# Interface chemistry of a minibinder designed against alpha-ribazole phosphatase

The target is alpha-ribazole phosphatase from Porphyromonas, or possibly one domain of it. Its site combines aromatic residues on helices (W87, F91, W99, F100, F160), charged residues (D88, K97, D101, E157) and a loop running from Q15 to G20. All structures and binding effects described here are computed, not measured.

Target sequence: MPLTLLRHTQVAVPQGVCYGQMDVALRTSYTEEWAEISSRLGKGLFTKVYSSPLSRCKLLADHLSPEVIEDSRLIELNFGVWEGWTWDQIFETKEGKEWFDDYINTSTPDGESYKALVERVRDFIADLPRKDEDILIVTHAGVIRAFMHLLEGISIEEAFQTTIDYGQLITYQDINLSTFSK

Starting binder, 72 residues: ESEPVMPLKFLKKLGLREKYREKKRVVDGDDSDSDDDSDFNAEIDESLGSGKLTPKEIEAFHKIMDEIGMNS

Each round makes replacements in the binder, beginning from the best design so far, and is judged against that design.

## Helix 1 and helix 4

Round 1 makes the replacement L to Y at position 14 in helix 1, where the leucine rests against target E157 and F160. Predicted affinity rises, and the tyrosine is carried forward. It trades F160 for target Y103 while keeping E157 and a backbone hydrogen bond to target Q161. Contact between aromatic rings plausibly supplies the gain.

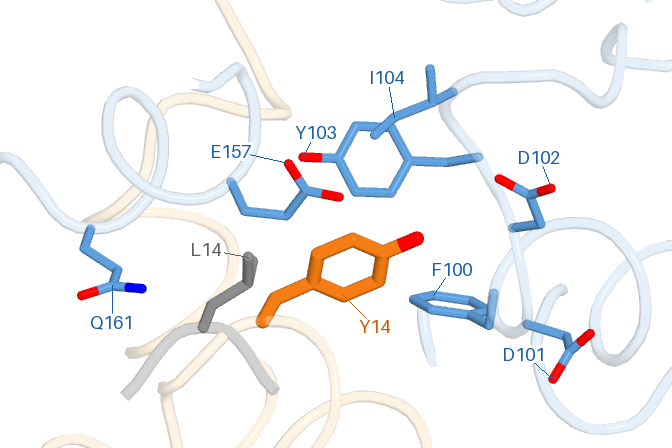
L to Y at binder position 14, with the old side chain gray, the new one orange, and target residues including Y103, E157 and Q161 blue. Dashes in these pictures mark polar contacts in a single prediction; the discussion ignores those that don't recur across predictions.

Round 2 pairs P to I at position 7 in helix 1 with H to Y at position 62 in helix 4. The proline lies on target F91; the histidine touches target G16 and hydrogen-bonds to D88. Predicted affinity falls sharply, and neither is kept. The variant cannot be placed reliably, so no contacts explain the loss.

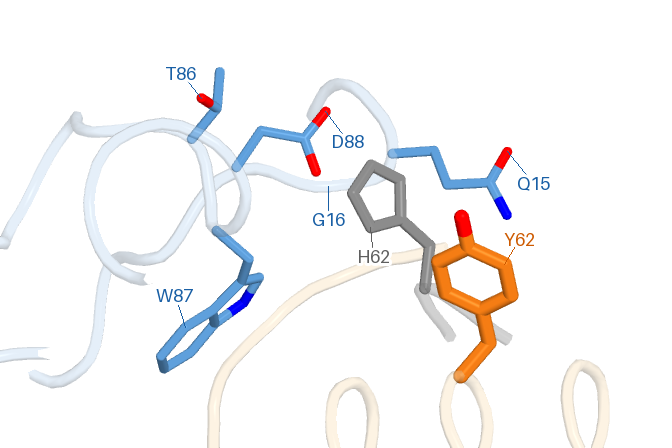
H to Y at binder position 62, near target G16, T86 and D88.

Round 3 combines Y to Q at position 14, I to A at position 58 and I to K at position 68. The tyrosine meets target Y103 and E157. In helix 4, binder I58 contacts target D88, and the backbone of I68 bonds to target R145. The set is dropped after a large fall in predicted affinity. Its binding mode is uncertain, and it may simply give up too much nonpolar surface.

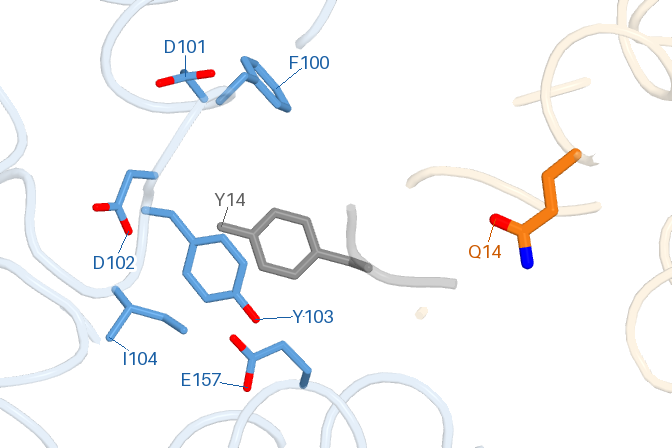
Y to Q at binder position 14, laid onto the earlier design's pose beside target Y103 and E157.

Round 4 tries K to F at position 23 in helix 2, E to D at position 43 in a loop, and H to Y at position 62. Of the old residues, only the histidine consistently reaches the target, at G16 and D88. Predicted affinity rises, and all three are retained. Binder Y62 spreads across target Q15, G16, T86, W87 and D88, hydrogen-bonding to T86 and D88, while the other two still make no lasting contact. The larger ring is a likely contributor, although round 2 suggests its effect depends on context.

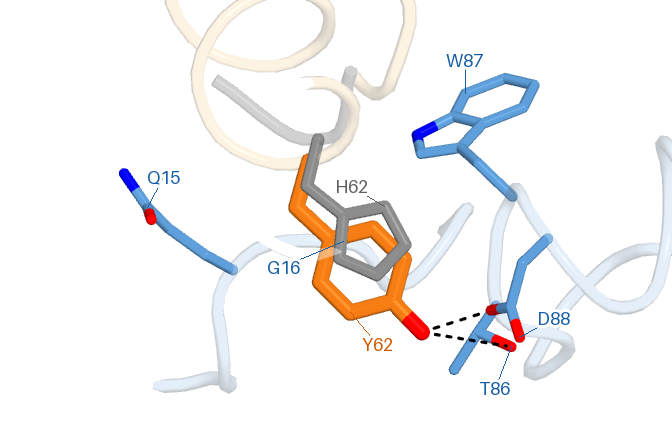
H to Y at binder position 62, among target Q15, G16, T86, W87 and D88.

Round 5 introduces G to T at position 15, D to S at position 66 and S to Y at position 72. The loop glycine grazes target Q161, the aspartate hydrogen-bonds to target Y166, and the terminal serine sits loosely by target R7, H8 and H140. Predicted affinity falls steeply, and the variant is discarded. No dependable complex emerges; crowding at the terminus or loss of the aspartate's bond could be responsible.

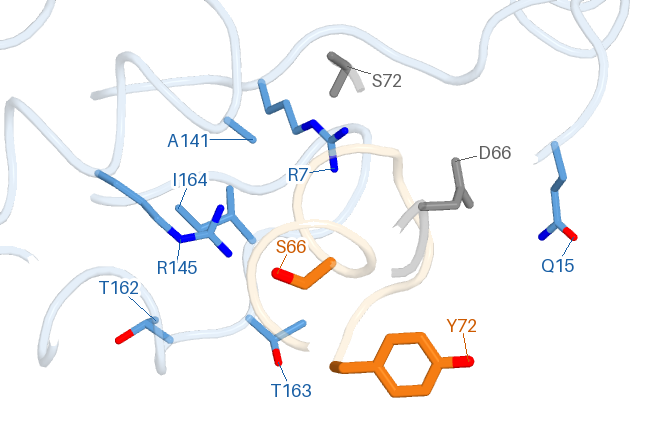
S to Y at binder position 72 and D to S at position 66, laid onto the earlier design's pose near target R7, Q15 and R145.

Round 6 makes Y to F at position 62 and E to Q at position 67. The tyrosine hydrogen-bonds to target T86 and D88, whereas the glutamate only brushes target T163. A large fall in predicted affinity rules the pair out. Phenylalanine lacks the hydroxyl, which may matter beside these polar residues, but an uncertain pose and a second replacement leave the cause open.

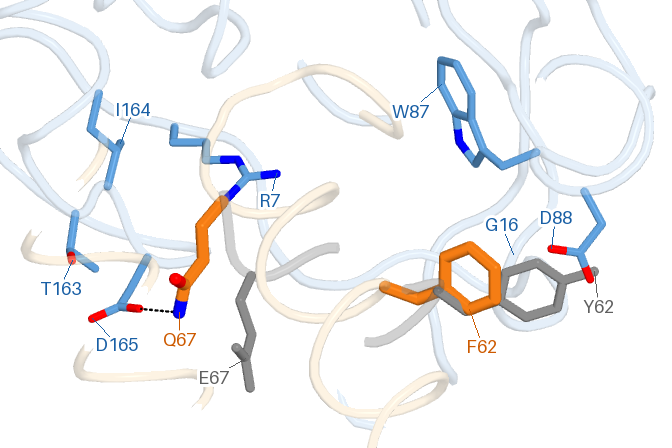
Y to F at binder position 62 and E to Q at position 67, with target W87, D88 and T163.

Round 7 joins P to I at position 7 with Y to L at position 14. The proline contacts target F91, and the tyrosine target Y103, E157 and F160. Predicted affinity rises greatly, making this the best design so far. Both new side chains keep those partners, though the backbone bond to target Q161 disappears. Binder E3 now leans on target K97, binder K13 forms a salt bridge with target D101, and binder N71 pairs its backbone with that of target Y19. Removing proline may regularize helix 1, but the two replacements cannot be credited separately.

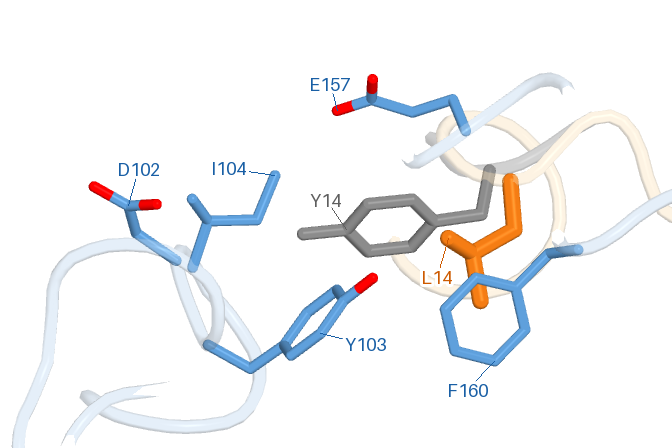
Y to L at binder position 14, beside target Y103, E157 and F160.

Round 8 tests L to A at position 14, shortening the side chain that lies against target Y103, E157 and F160. Predicted affinity falls, so leucine stays. Alanine only skims E157 and F160 and no longer reaches Y103, suggesting that this patch needs more nonpolar bulk.

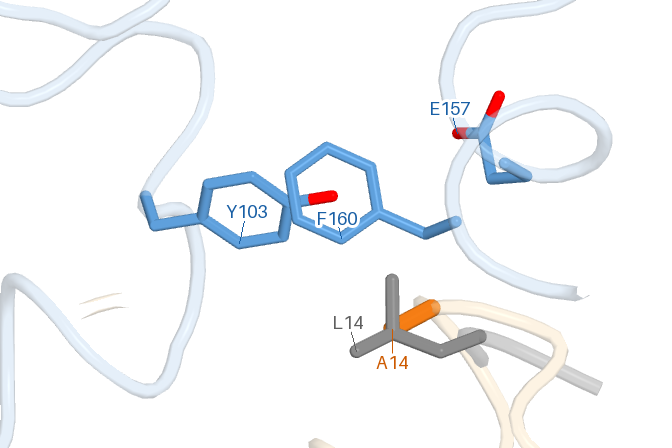
L to A at binder position 14, facing target Y103, E157 and F160.

Round 9 comprises K to R at position 9, Y to R at position 62 and I to L at position 68. The lysine has no regular partner, the tyrosine covers the target around G16 and D88, and the isoleucine's backbone bonds to target R145. Predicted affinity is essentially unchanged, and none is adopted. Binder R62 covers less but forms a salt bridge with target D88, which may compensate. Binder R9 stays free, and L68 preserves the backbone bond.

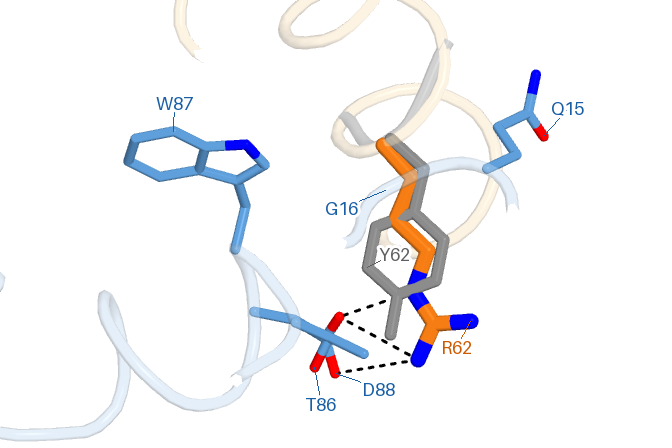
Y to R at binder position 62, with target G16, T86 and D88.

## The chain ends and the loop before helix 4

Round 10 makes E to V at position 3 and S to N at position 72. The glutamate touches target F91 and forms a salt bridge with K97; the serine rests on target Y19. The pair is set aside because predicted affinity falls. Binder N72 gains a hydrogen bond to target R7, but V3 keeps only target F91, and the bridge from binder K13 to target D101 also goes. Lost charge pairing probably outweighs the new bond.

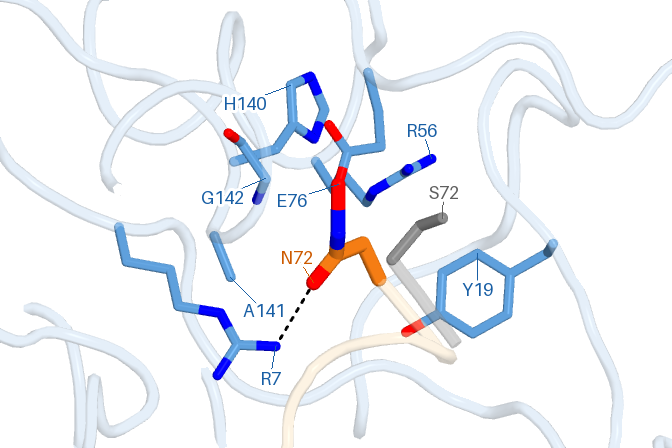
S to N at binder position 72, near target R7, Y19 and R56.

Round 11 places L to Y at position 53, a loop residue in faint contact with target F91. Predicted affinity falls a long way, and leucine remains. The tyrosine reaches target D88 and F91, but binder I58 loses D88 and binder F61 loses F91. Binder E3 also ends up near the like-charged target E92. The ring appears to win its contacts by displacing its neighbors.

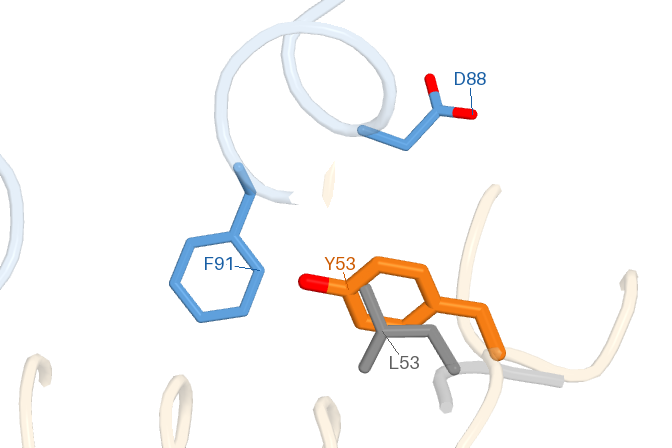
L to Y at binder position 53, beside target D88 and F91.

## The aromatic patch at target W87 and F100

Round 12 tries M to R at position 65 in helix 4, where methionine lies against target W87 and F100. Predicted affinity falls heavily, and the replacement is rejected. There is no trustworthy pose to inspect, but burying a charged group among these rings is probably costly.

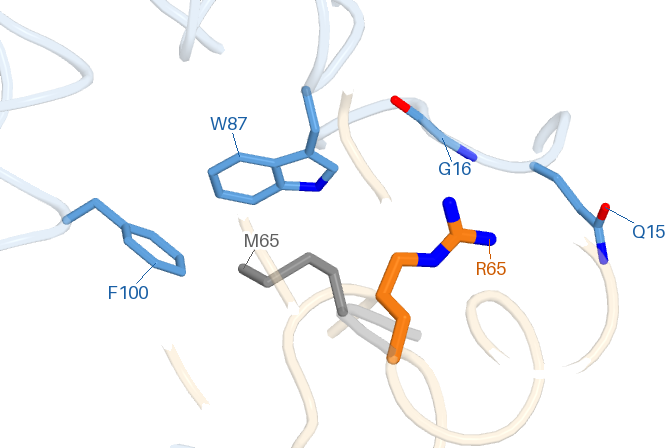
M to R at binder position 65, with target W87 and F100.

Round 13 gives the same methionine, on target W87 and F100, the opposite charge through M to E at position 65. Again the fall in predicted affinity is large, the placement is unresolved, and methionine stays. That both charges fare so poorly suggests a need for a nonpolar side chain here.

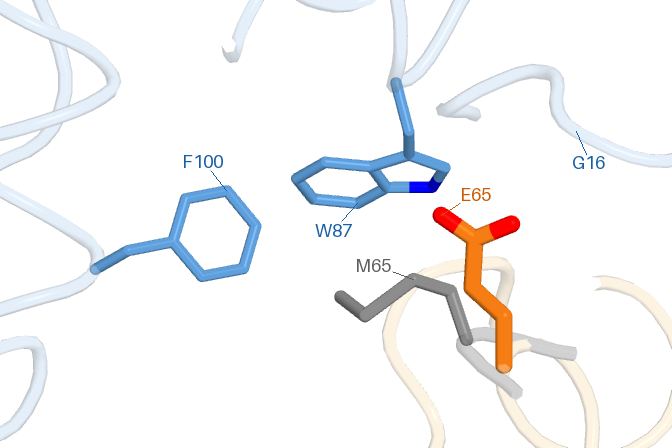
M to E at binder position 65, with target G16, W87 and F100.

## The helix faces at target K97, Y103 and D88

Round 14 combines M to D at position 6 with L to Y at position 14. The methionine contacts target F91 and K97, and the leucine target Y103, E157 and F160. Predicted affinity falls, and neither is carried forward. Binder Y14 hydrogen-bonds to the target backbone at D101 and Y103, but binder D6 keeps only F91, and binder E3 loses both F91 and K97. Since tyrosine helps in round 1, the aspartate is the likelier cause, although the background differs.

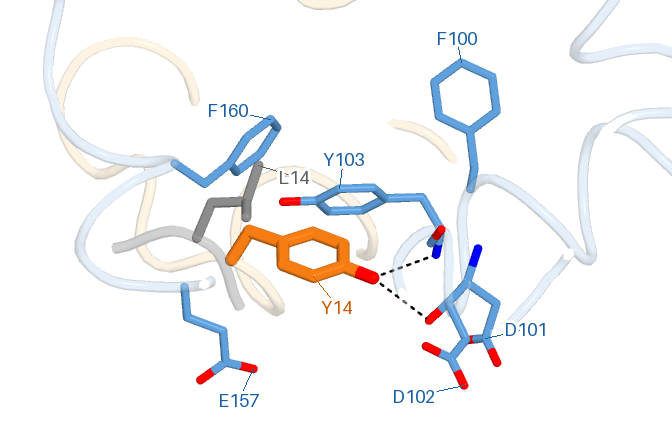
L to Y at binder position 14, near target D101, Y103 and F160.

Round 15 makes E to D at position 3, M to A at position 6 and L to H at position 16. The first two residues touch target F91 and K97, while the loop leucine just reaches target F160. With predicted affinity falling, the best design so far stands. Binder D3 retains the salt bridge and H16 meets target Q161, but neither D3 nor A6 lies against the K97 side chain. Shorter residues may cover this patch too thinly.

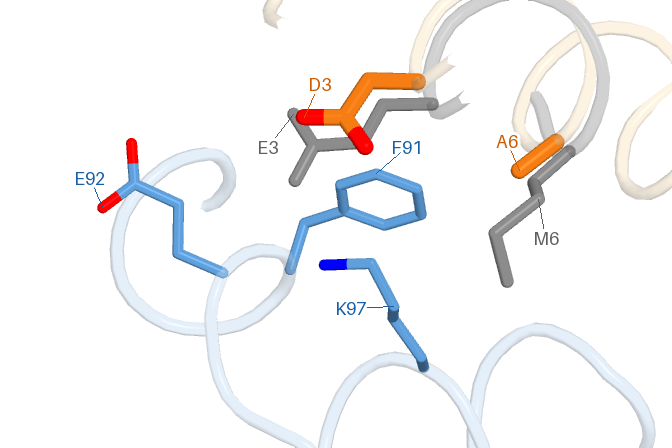
E to D at binder position 3 and M to A at position 6, with target F91, E92 and K97.

Round 16 tests L to I at position 14, which faces target Y103, E157 and F160. Predicted affinity holds about level, so leucine is kept. Isoleucine has the same partners and adds a backbone bond to target Q161, while binder K13 loses its salt bridge. Similar nonpolar volume seems to matter more than branching.

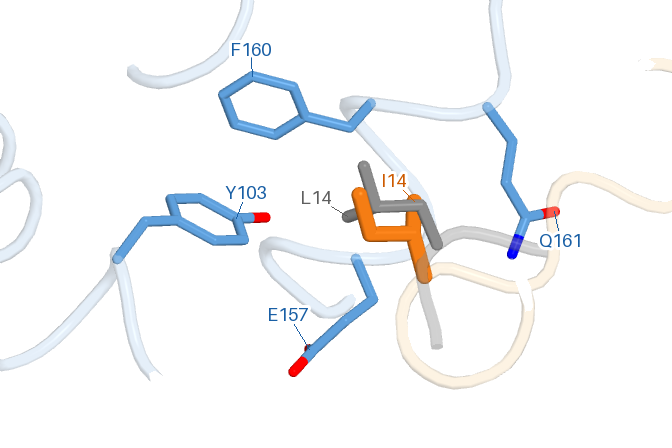
L to I at binder position 14, among target Y103, E157, F160 and Q161.

Round 17 introduces Y to Q at position 62, where the ring spans target Q15, G16, T86 and W87 and bonds to D88. Little changes in predicted affinity, and tyrosine remains. Glutamine keeps target G16 and the hydrogen bond to D88, while binder D66 shifts from target Y166 to Q15 and G16. Together with the arginine variant, this suggests that a polar link to target D88 matters more than an aromatic ring.

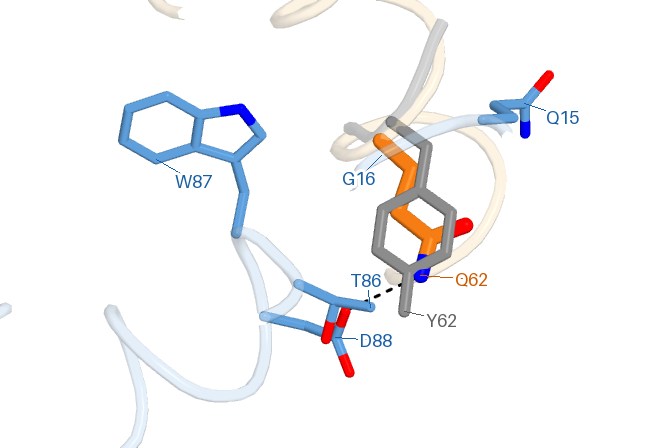
Y to Q at binder position 62, near target Q15, G16 and D88.

## The whole interface

The best design overall comes from round 7, with a confidently modelled interface and a predicted affinity far above that of the start. It carries P to I at position 7, K to F at position 23, E to D at position 43 and H to Y at position 62, with position 14 back at leucine.

Final binder: ESEPVMILKFLKKLGLREKYREFKRVVDGDDSDSDDDSDFNADIDESLGSGKLTPKEIEAFYKIMDEIGMNS

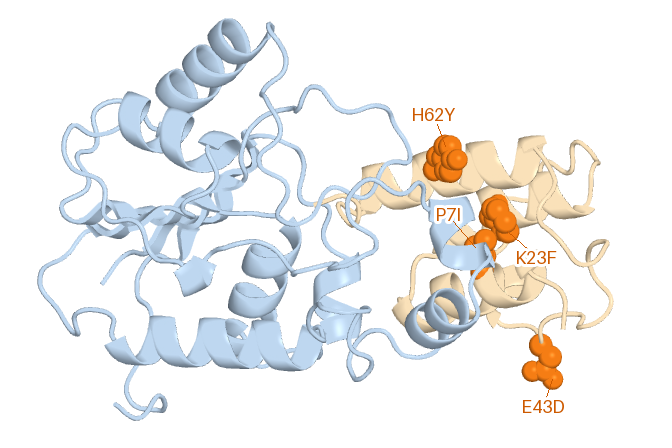
The final complex, with the target pale blue, the binder pale orange and the side chains that differ from the start as orange spheres.

The predictions favor a binder that covers the target's aromatic residues with nonpolar side chains. Binder M6 and I7 lie on target F91, binder F10 on target F100, binder F61 and M65 on target W87 and F100, and binder M70 on target W87, W99 and F160. Position 14 needs bulk against target Y103, which leucine and isoleucine supply about equally; tyrosine helps in the starting background.

Around this core, the predictions favor a hydrogen-bond donor at position 62 for target D88, such as tyrosine or glutamine. They also appear to favor an acid at position 3 for target K97, a base at position 13 for target D101, and a tail whose backbone pairs with target Y19 and G20, although no round isolates these features. The clearest things to avoid are charge at position 65, alanine at position 14 and tyrosine at position 53. Combined replacements argue more tentatively against short side chains at position 6, phenylalanine at position 62 and larger residues at position 72.